# Nanobody variants against a bacterial DUF493 domain-containing protein

Target, a DUF493 domain-containing protein: MSDDLLLRLKEKLDEHHSFPCPYTFKFIVPLAKFAEMVELLKGFKFTTRESRTGKYISFTAELHMESSERVISIYRAAASIEGLIAL

Starting nanobody, numbered sequentially along the chain: EVQLVESGGGLVQPGGSLRLSCAASGFDFSLGWMSWVRQAPGKGLEWVATIMGRYDVTEYVDSVKGRFTISRDNAKKSLYLQMNSLRAEDTAVYYCARIYNYRFEIAYRGQGTLVTVSS

Predicted structure:
């Protein structure tokens, strides 16, 4: 069921994009997961914004993606970070 | 702070229709993964449908395919579930949920709205 969602997302990525292309990721993580998120995005440029309460940090990264498979791999890796919300 | 408020439930006859709404606040509604889940009396939570705001990526549990439609209105920060051809087994409390990622782990959900399908 969740794998089905990723397969449908991959289909839409291929339908709407000509890879390679830029793709924007946005993730929200608990403050405690800041270091894990930085490691996930190691070597890429990103911006951050702290939540009003200071409990969460949003990350925004526009990455050059060689393929839809690479986009999916980032979503899969992000899913291992407890409390991360993918946008 | 995150708030999700469901509405639109009620009593409807088999074959009837209802449209559920979920008003969202306290987070960036325009992107990400939102779901409808339901809980029938005496049962656990069942996933019904998911939408990702990008690209209209949707998926449904098999029992509702062709009958239910999940949708979003970003300007109104609202999630909807159009339910057609309702059956007795659709009787449940329906919850609007924000899920963490493509997995169905619920990060937030509302109080629910009761749908009763009965003669």
């Amino acid at each position: 069921m969740s794998d089905d969602l990723l397969l449908r997302l991959k289909e839409k990525l291929d339908e709407h994009h000509s890879f390679p292309c830029p793709y924007t990721f946005k993730f929200i993580v608990p403050l405690a997961k800041f270091a894990e998120m930085v490691e996930l995005l190691k070597g890429f440029k990103f911006t951050t914004r702290e939540s009003r309460t200071g409990k969460y940090i949003s990350f925004t990264a526009e990455l050059h993606m060689e393929s839809s498979e690479r986009v999916i791999s980032i979503y899969r890796a992000a899913a291992s970070i407890e409390g991360l919300i993918a946008l | 702070e995150v708030q999700l408020v469901e509405s639109g439930g009620g009593l409807v006859q088999p074959g009837g229709s209802l449209r559920l709404s979920c008003a969202a606040s306290g987070f960036d509604f325009s992107l990400g993964w939102m779901s409808w889940v339901r809980q029938a009396p005496g049962k656990g939570l069942e996933w019904v449908a998911t939408i990702m705001g990008r690209y209209d990526v949707t998926e449904y549990v098999d029992s509702v395919k062709g009958r239910f439609t999940i949708s979003r209105d970003n300007a109104k920060k609202s999630l909807y579930l159009q339910m057609n051809s309702l059956r007795a087994e659709d009787t449940a409390v329906y919850y609007c949920a924000r899920i963490y990622n493509y997995r169905f782990e619920i990060a937030y959900r509302g109080q629910g709205t009761l749908v009763t399908v009965s003669s």

All structures and binding outcomes described here were predicted by computation, and none was measured.

## Variant 1: F104G

F104G, in CDR3, was computed to be strongly favorable relative to the starting design. Phe104 had rested against target Met1, which glycine only grazed, and a hydrogen bond from binder Tyr108 to target Tyr56 disappeared. These losses did not explain the gain, although glycine may have let the loop settle more easily. This variant became the template, the best design so far and the basis for further changes.

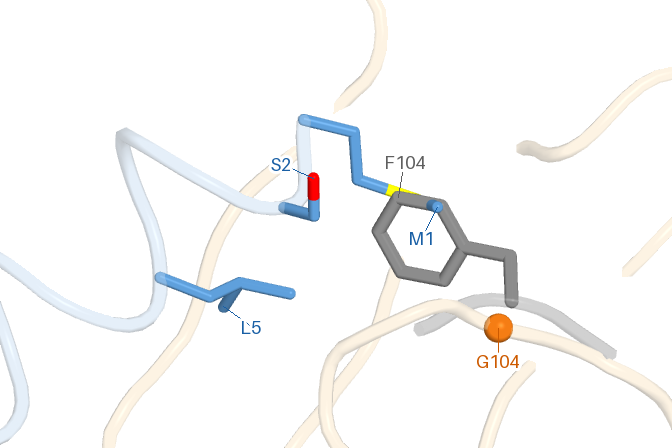
F104G, with the old side chain in gray, the new residue in orange, and target Met1, Ser2 and Leu5 in blue. Throughout, dashed lines are the polar contacts of just the one model drawn; only those that persist from model to model count as bonds in the text.

## Variant 2: Y55V

The CDR2 change Y55V was computed to be unfavorable, and the template was kept. Tyr55 had lain against target Leu9, Lys12, Leu13 and His16 and hydrogen-bonded to His17. Valine reached only Leu9, and binder Arg54 lost its hydrogen bond to target Tyr23. The short, branched side chain was probably unable to span this helical surface.

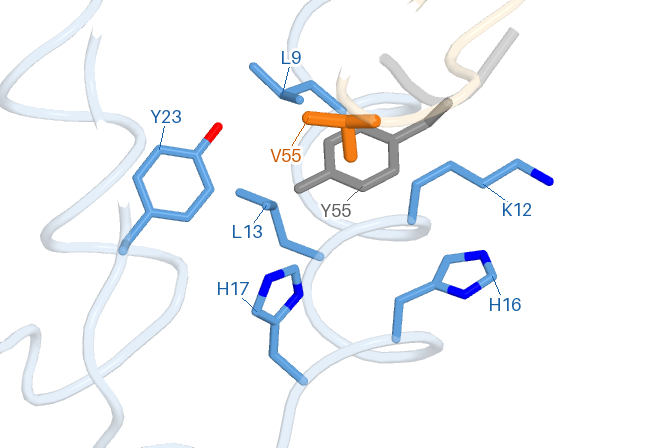
Y55V beside target Leu9, Lys12, Leu13, His16, His17 and Tyr23.

## Variant 3: M52E/E59D

Together, the CDR2 changes M52E/E59D were computed to be favorable, and both entered the template. Glu52 largely gave up the contact that methionine had made with target Leu9. Asp59, like the glutamate before it, touched target Leu5 and formed a salt bridge with Arg8 while lying near the negatively charged Asp4. The contacts offered no clear reason for the improvement.

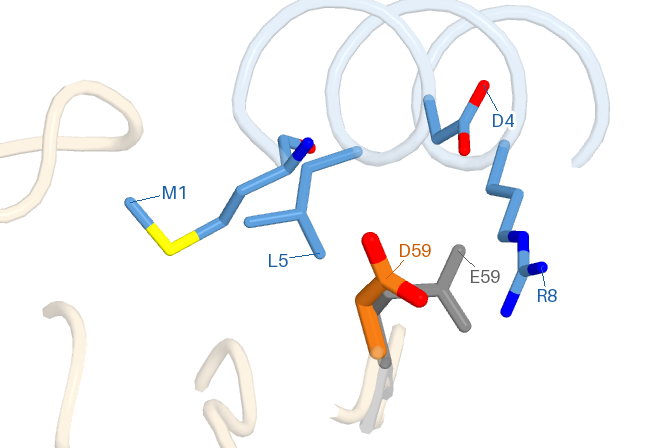
E59D with target Met1, Asp4, Leu5 and Arg8.

## Variant 4: Y55V

On the updated template, Y55V was computed to be strongly unfavorable and was not retained. Without the ring that covered the target helix from Leu9 to His16, or the hydrogen bond to His17, the nanobody could not be placed reliably. This template appeared to depend on Tyr55 even more than the previous one.

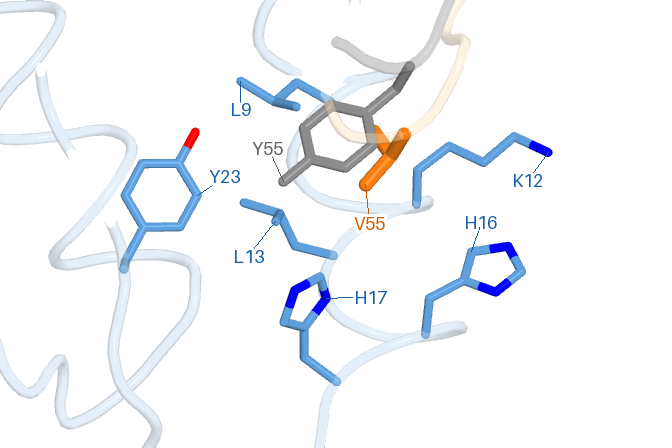
Y55V shown with target Leu9, Lys12, Leu13, His16, His17 and Tyr23.

## Variant 5: G32E/R103K

Pairing G32E in CDR1 with R103K in CDR3 gave an unfavorable computed result, leaving the template unchanged. Glu32 leaned on target Leu87, while Lys103 met target Glu82 in place of Ala79. Binder Trp33 gained contacts, but the CDR2 residues Arg54, Tyr55 and Val57 lost theirs with the target's Leu87 backbone, Leu13 and Lys12, respectively. A looser CDR2 may have outweighed the gains.

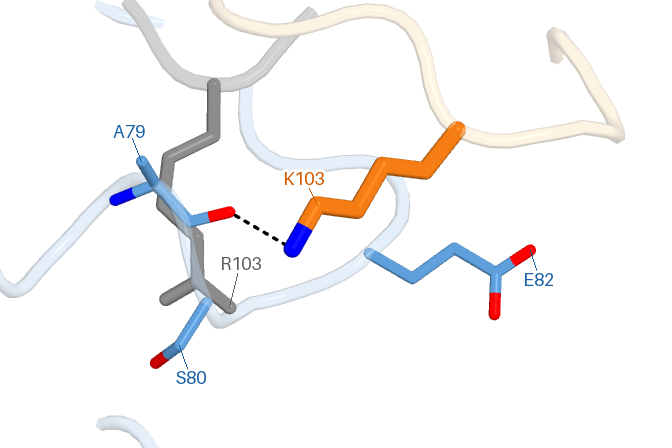
R103K near target Ala79, Ser80 and Glu82, with the old binder laid onto the new pose.

## Variant 6: Y55V/D59E

Y55V/D59E was computed to be strongly unfavorable and was set aside. No dependable arrangement of the complex emerged. Glutamate preserved the charge that had paired Asp59 with target Arg8, and Y55V alone had already had a similar effect, so loss of the tyrosine was the likelier cause.

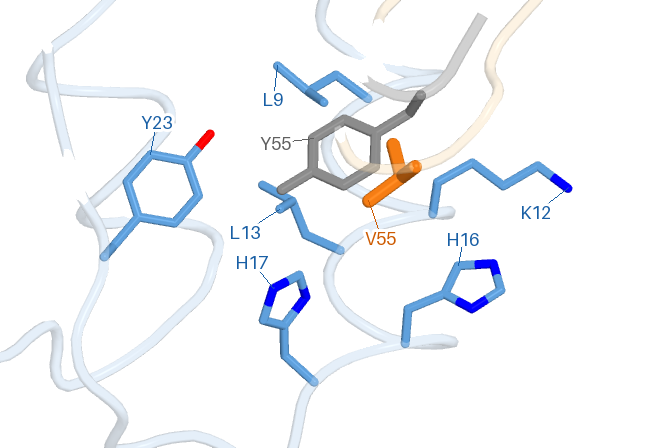
The Y55V site among target Leu9, Lys12, Leu13, His16, His17 and Tyr23.

## Variant 7: E52M/Y55V

The computed effect of E52M/Y55V was strongly unfavorable, so the template stood. Met52 contacted target Leu9 and Tyr75, but Val55 reached only Lys12. Binder Arg54 gained contact with target Lys26 and Leu87 while losing its hydrogen bond to Tyr23. The added hydrophobic contact from methionine evidently could not replace the tyrosine's broad coverage.

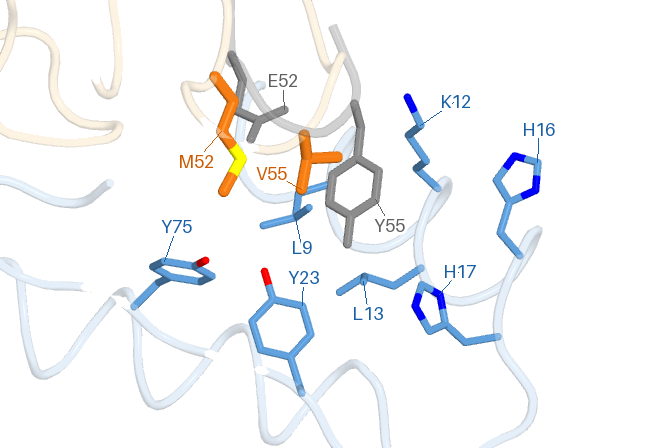
Y55V and E52M with target residues including Leu9, Lys12, His17 and Tyr75.

## Variant 8: Y100R

In CDR3, Y100R was computed to be unfavorable and was not adopted. Arginine kept the contacts with target Gly83 and Ile85 and the main-chain hydrogen bond with Ala86, and it added a hydrogen bond to the Gly83 backbone. The contacts therefore did not explain the decline. An aromatic ring may suit this largely nonpolar loop better than a flexible, charged side chain.

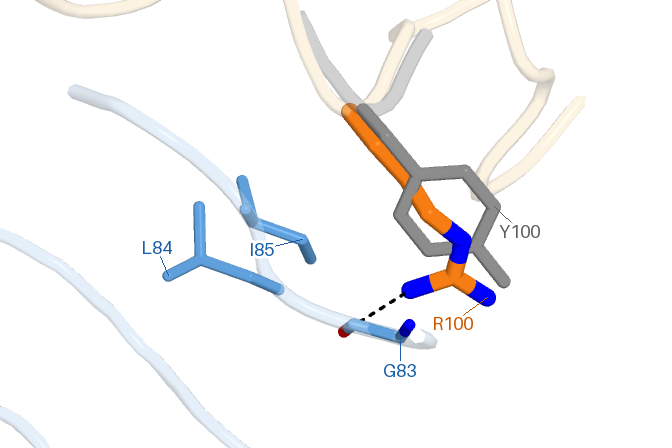
Y100R against target Gly83, Leu84 and Ile85.

## Variant 9: D59E

D59E was computed to be neutral, and Asp59 stayed in the template. Either acid touched target Leu5 and formed the salt bridge with Arg8 near Asp4. Binder Lys65 no longer lay close to the like charge of target Arg8, with no evident benefit. This indifference to side-chain length suggested that M52E had supplied the gain in variant 3.

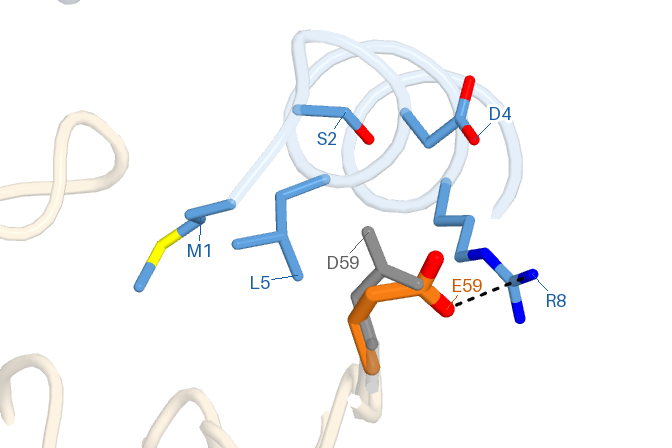
D59E alongside target Met1, Ser2, Asp4, Leu5 and Arg8.

## Variant 10: T58F

The CDR2 change T58F was computed to be favorable and was carried forward. The backbone of Thr58 had hydrogen-bonded to target Arg8, whereas Phe58 merely brushed Leu5 and Arg8. Binder Tyr55, however, now lay against target His17 as well as hydrogen-bonding to it. The benefit may thus have been indirect, through better seating of CDR2.

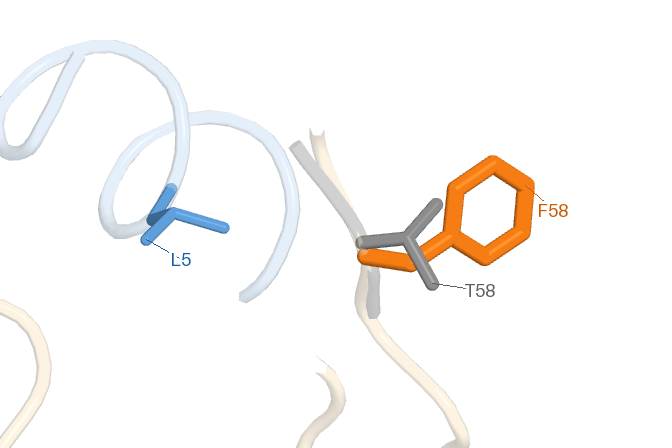
T58F and target Leu5.

## Variant 11: Y55T

A strongly unfavorable result was computed for Y55T, and the template kept its tyrosine. Tyr55 had contacted target Leu9, Lys12, Leu13, His16 and His17, but with threonine the binding geometry was uncertain. Threonine offers a hydroxyl group, yet, like valine, it probably lacked the necessary reach and surface area.

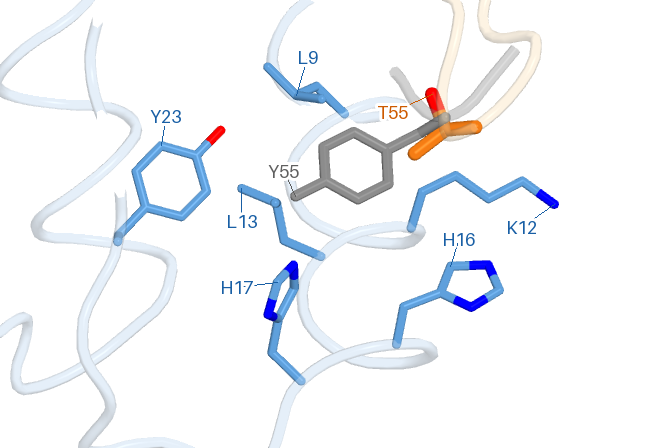
Y55T with target Leu9, Lys12, Leu13, His16, His17 and Tyr23.

## Variant 12: G32D/R98A

G32D/R98A, spanning CDR1 and CDR3, was computed to be strongly unfavorable and was dropped. Asp32 pressed against target Leu87, while Ala98 lost the arginine's faint contact with Ile85 and Leu87. The nanobody shifted, separating its Thr50, Tyr55 and Tyr100 from their close packing with target Leu5, His17 and Gly83, respectively. As in variant 5, an acid at position 32 may have been poorly placed near the target's C-terminal carboxylate, but neither variant isolated that change.

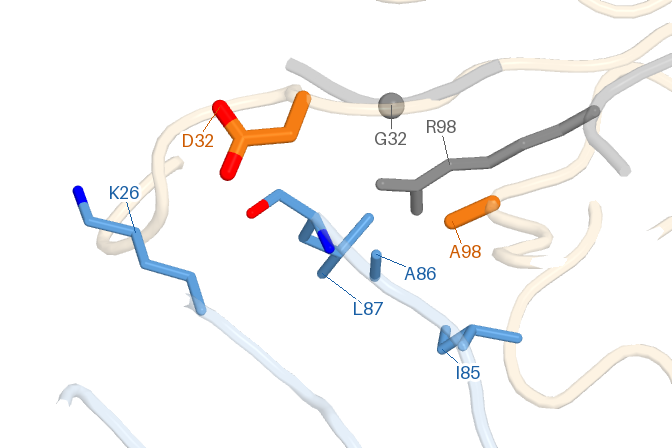
G32D and R98A near target Lys26, Ile85, Ala86 and Leu87.

## Variant 13: D59W/N101F

The aromatic pair D59W/N101F was computed to be highly unfavorable, and neither change was kept. Trp59 contacted target Met1 and Leu5 but could not form the salt bridge with Arg8. In CDR3, Phe101 met target Tyr75 and Ala86, whereas asparagine had met Ala79. The lost charge pair, the added bulk or both could have been responsible.

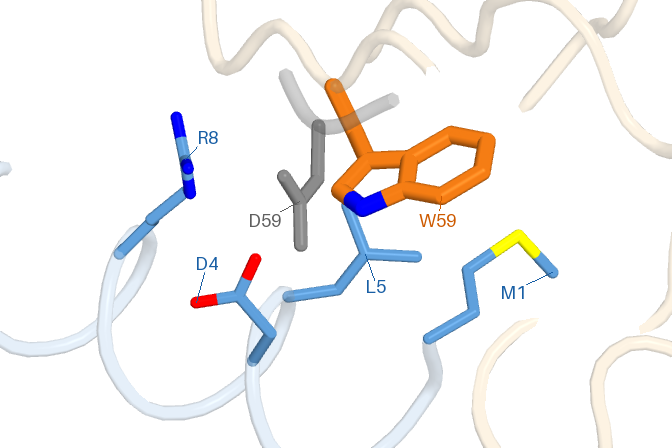
D59W beside target Met1, Asp4, Leu5 and Arg8.

## Variant 14: Y100L/Y102F

For the CDR3 changes Y100L/Y102F, the computed outcome was strongly unfavorable, and the template was retained. Leu100 preserved the contacts with target Gly83, Ile85 and Ala86. Phe102 stayed on target Leu6 but exchanged Ser2, Arg76 and Ala79 for Leu9 and Tyr75. Removing the hydroxyl may have moved this ring toward more hydrophobic neighbors, although loss of the ring at position 100 could also have mattered.

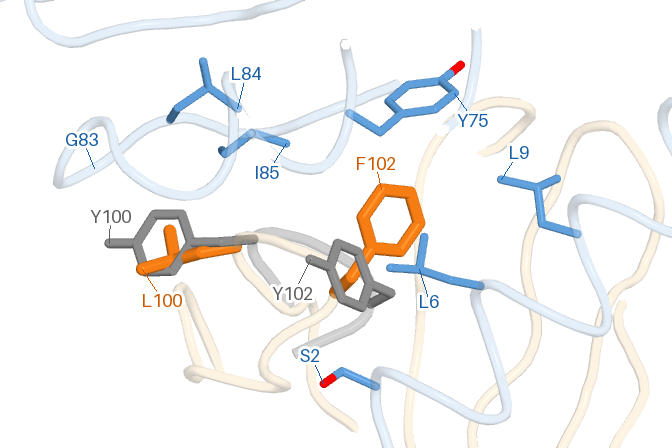
Y102F and Y100L with target Ser2, Leu6, Leu9, Tyr75, Gly83, Leu84 and Ile85.

## Variant 15: R54Q/Y55Q

R54Q/Y55Q, in CDR2, was computed to be strongly unfavorable and was discarded. In the template, Arg54 hydrogen-bonded to target Tyr23 and the backbones of Thr24 and Leu87, while Tyr55 covered the adjacent helix. With glutamines, the prediction did not settle on a credible complex. The result fitted the earlier sensitivity of position 55 and left the separate contribution of Arg54 unresolved.

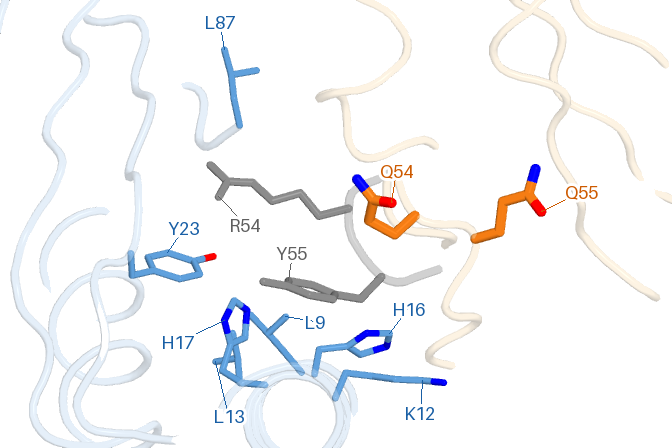
Y55Q and R54Q laid onto the earlier design's pose, with target residues including Leu9, His17, Tyr23 and Leu87.

## Variant 16: Y102N/Y108H

Combining Y102N and Y108H in CDR3 was computed to be highly unfavorable, so the template stayed. Asn102 left target Ser2, Leu6, Arg76 and Ala79 for a glancing contact with Met1, while His108 engaged Ile85 more closely. The nanobody moved, and although its Trp33 gained contacts, its Leu31 and Arg54 lost their interactions with target Leu87. Asparagine was plausibly too small to bridge the target helices as tyrosine had.

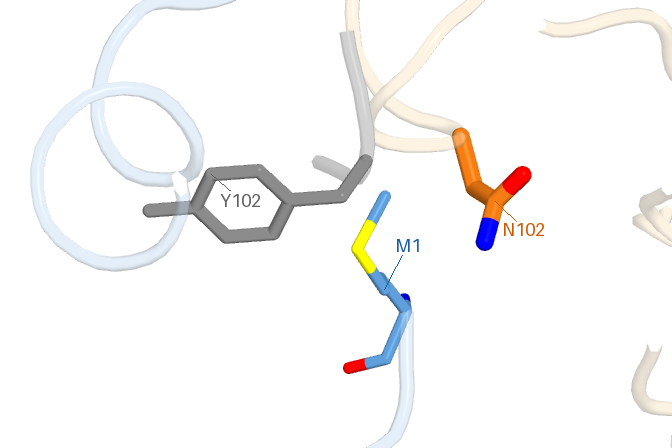
Y102N and target Met1, with the old binder laid onto the new pose.

## Variant 17: T50Y/Y102M

T50Y/Y102M was computed to be strongly unfavorable and was not carried forward. Thr50 in CDR2 had touched target Leu5, and Tyr102 had spanned the helices bearing Leu6 and Arg76, but the variant had no reliable placement. Crowding at position 50 and loss of the ring at 102 were both possible causes.

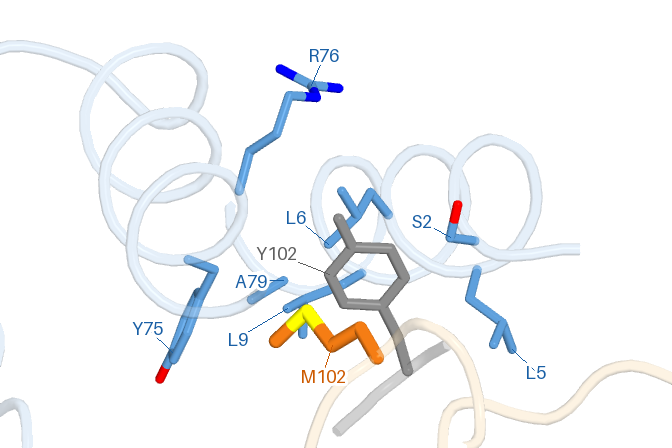
Y102M with target Ser2, Leu5, Leu6, Leu9, Tyr75, Arg76 and Ala79.

## Final design: M52E/T58F/E59D/F104G

Variant 10 was the best design overall and was computed to be far more favorable than the starting nanobody.

Final sequence: EVQLVESGGGLVQPGGSLRLSCAASGFDFSLGWMSWVRQAPGKGLEWVATIEGRYDVFDYVDSVKGRFTISRDNAKKSLYLQMNSLRAEDTAVYYCARIYNYRGEIAYRGQGTLVTVSS

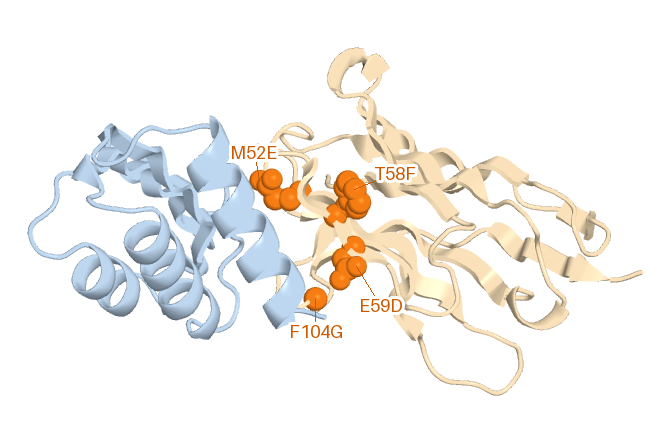
The whole final complex, with the target in pale blue, the binder in pale orange and side chains that differ from the start as orange spheres.

## What the predictions favored

The predictions favored a binder that laid aromatic side chains across the target's helices and C-terminal loop. The clearest preference was for Tyr55, which covered the target from Leu9 to His17 and supplied a hydrogen bond. Tyrosine was also preferred to arginine at binder position 100. Tyr102 appeared important for bridging the helices, although it was only ever replaced alongside another change.

Among polar contacts, the favored designs kept Arg54, with its hydrogen bonds to the target backbone, and either aspartate or glutamate at position 59, opposite target Arg8. The gains came from binder positions that ended up with little direct contact: glycine at 104, phenylalanine at 58 and, by inference, glutamate at 52.

The predictions argued most clearly against small side chains at position 55. With less certainty, because the changes came in pairs, they also disfavored acids at 32, bulky aromatics at 50, 59 or 101, and replacement of Arg98 or Arg103. Added contacts alone were a poor guide to better predicted binding.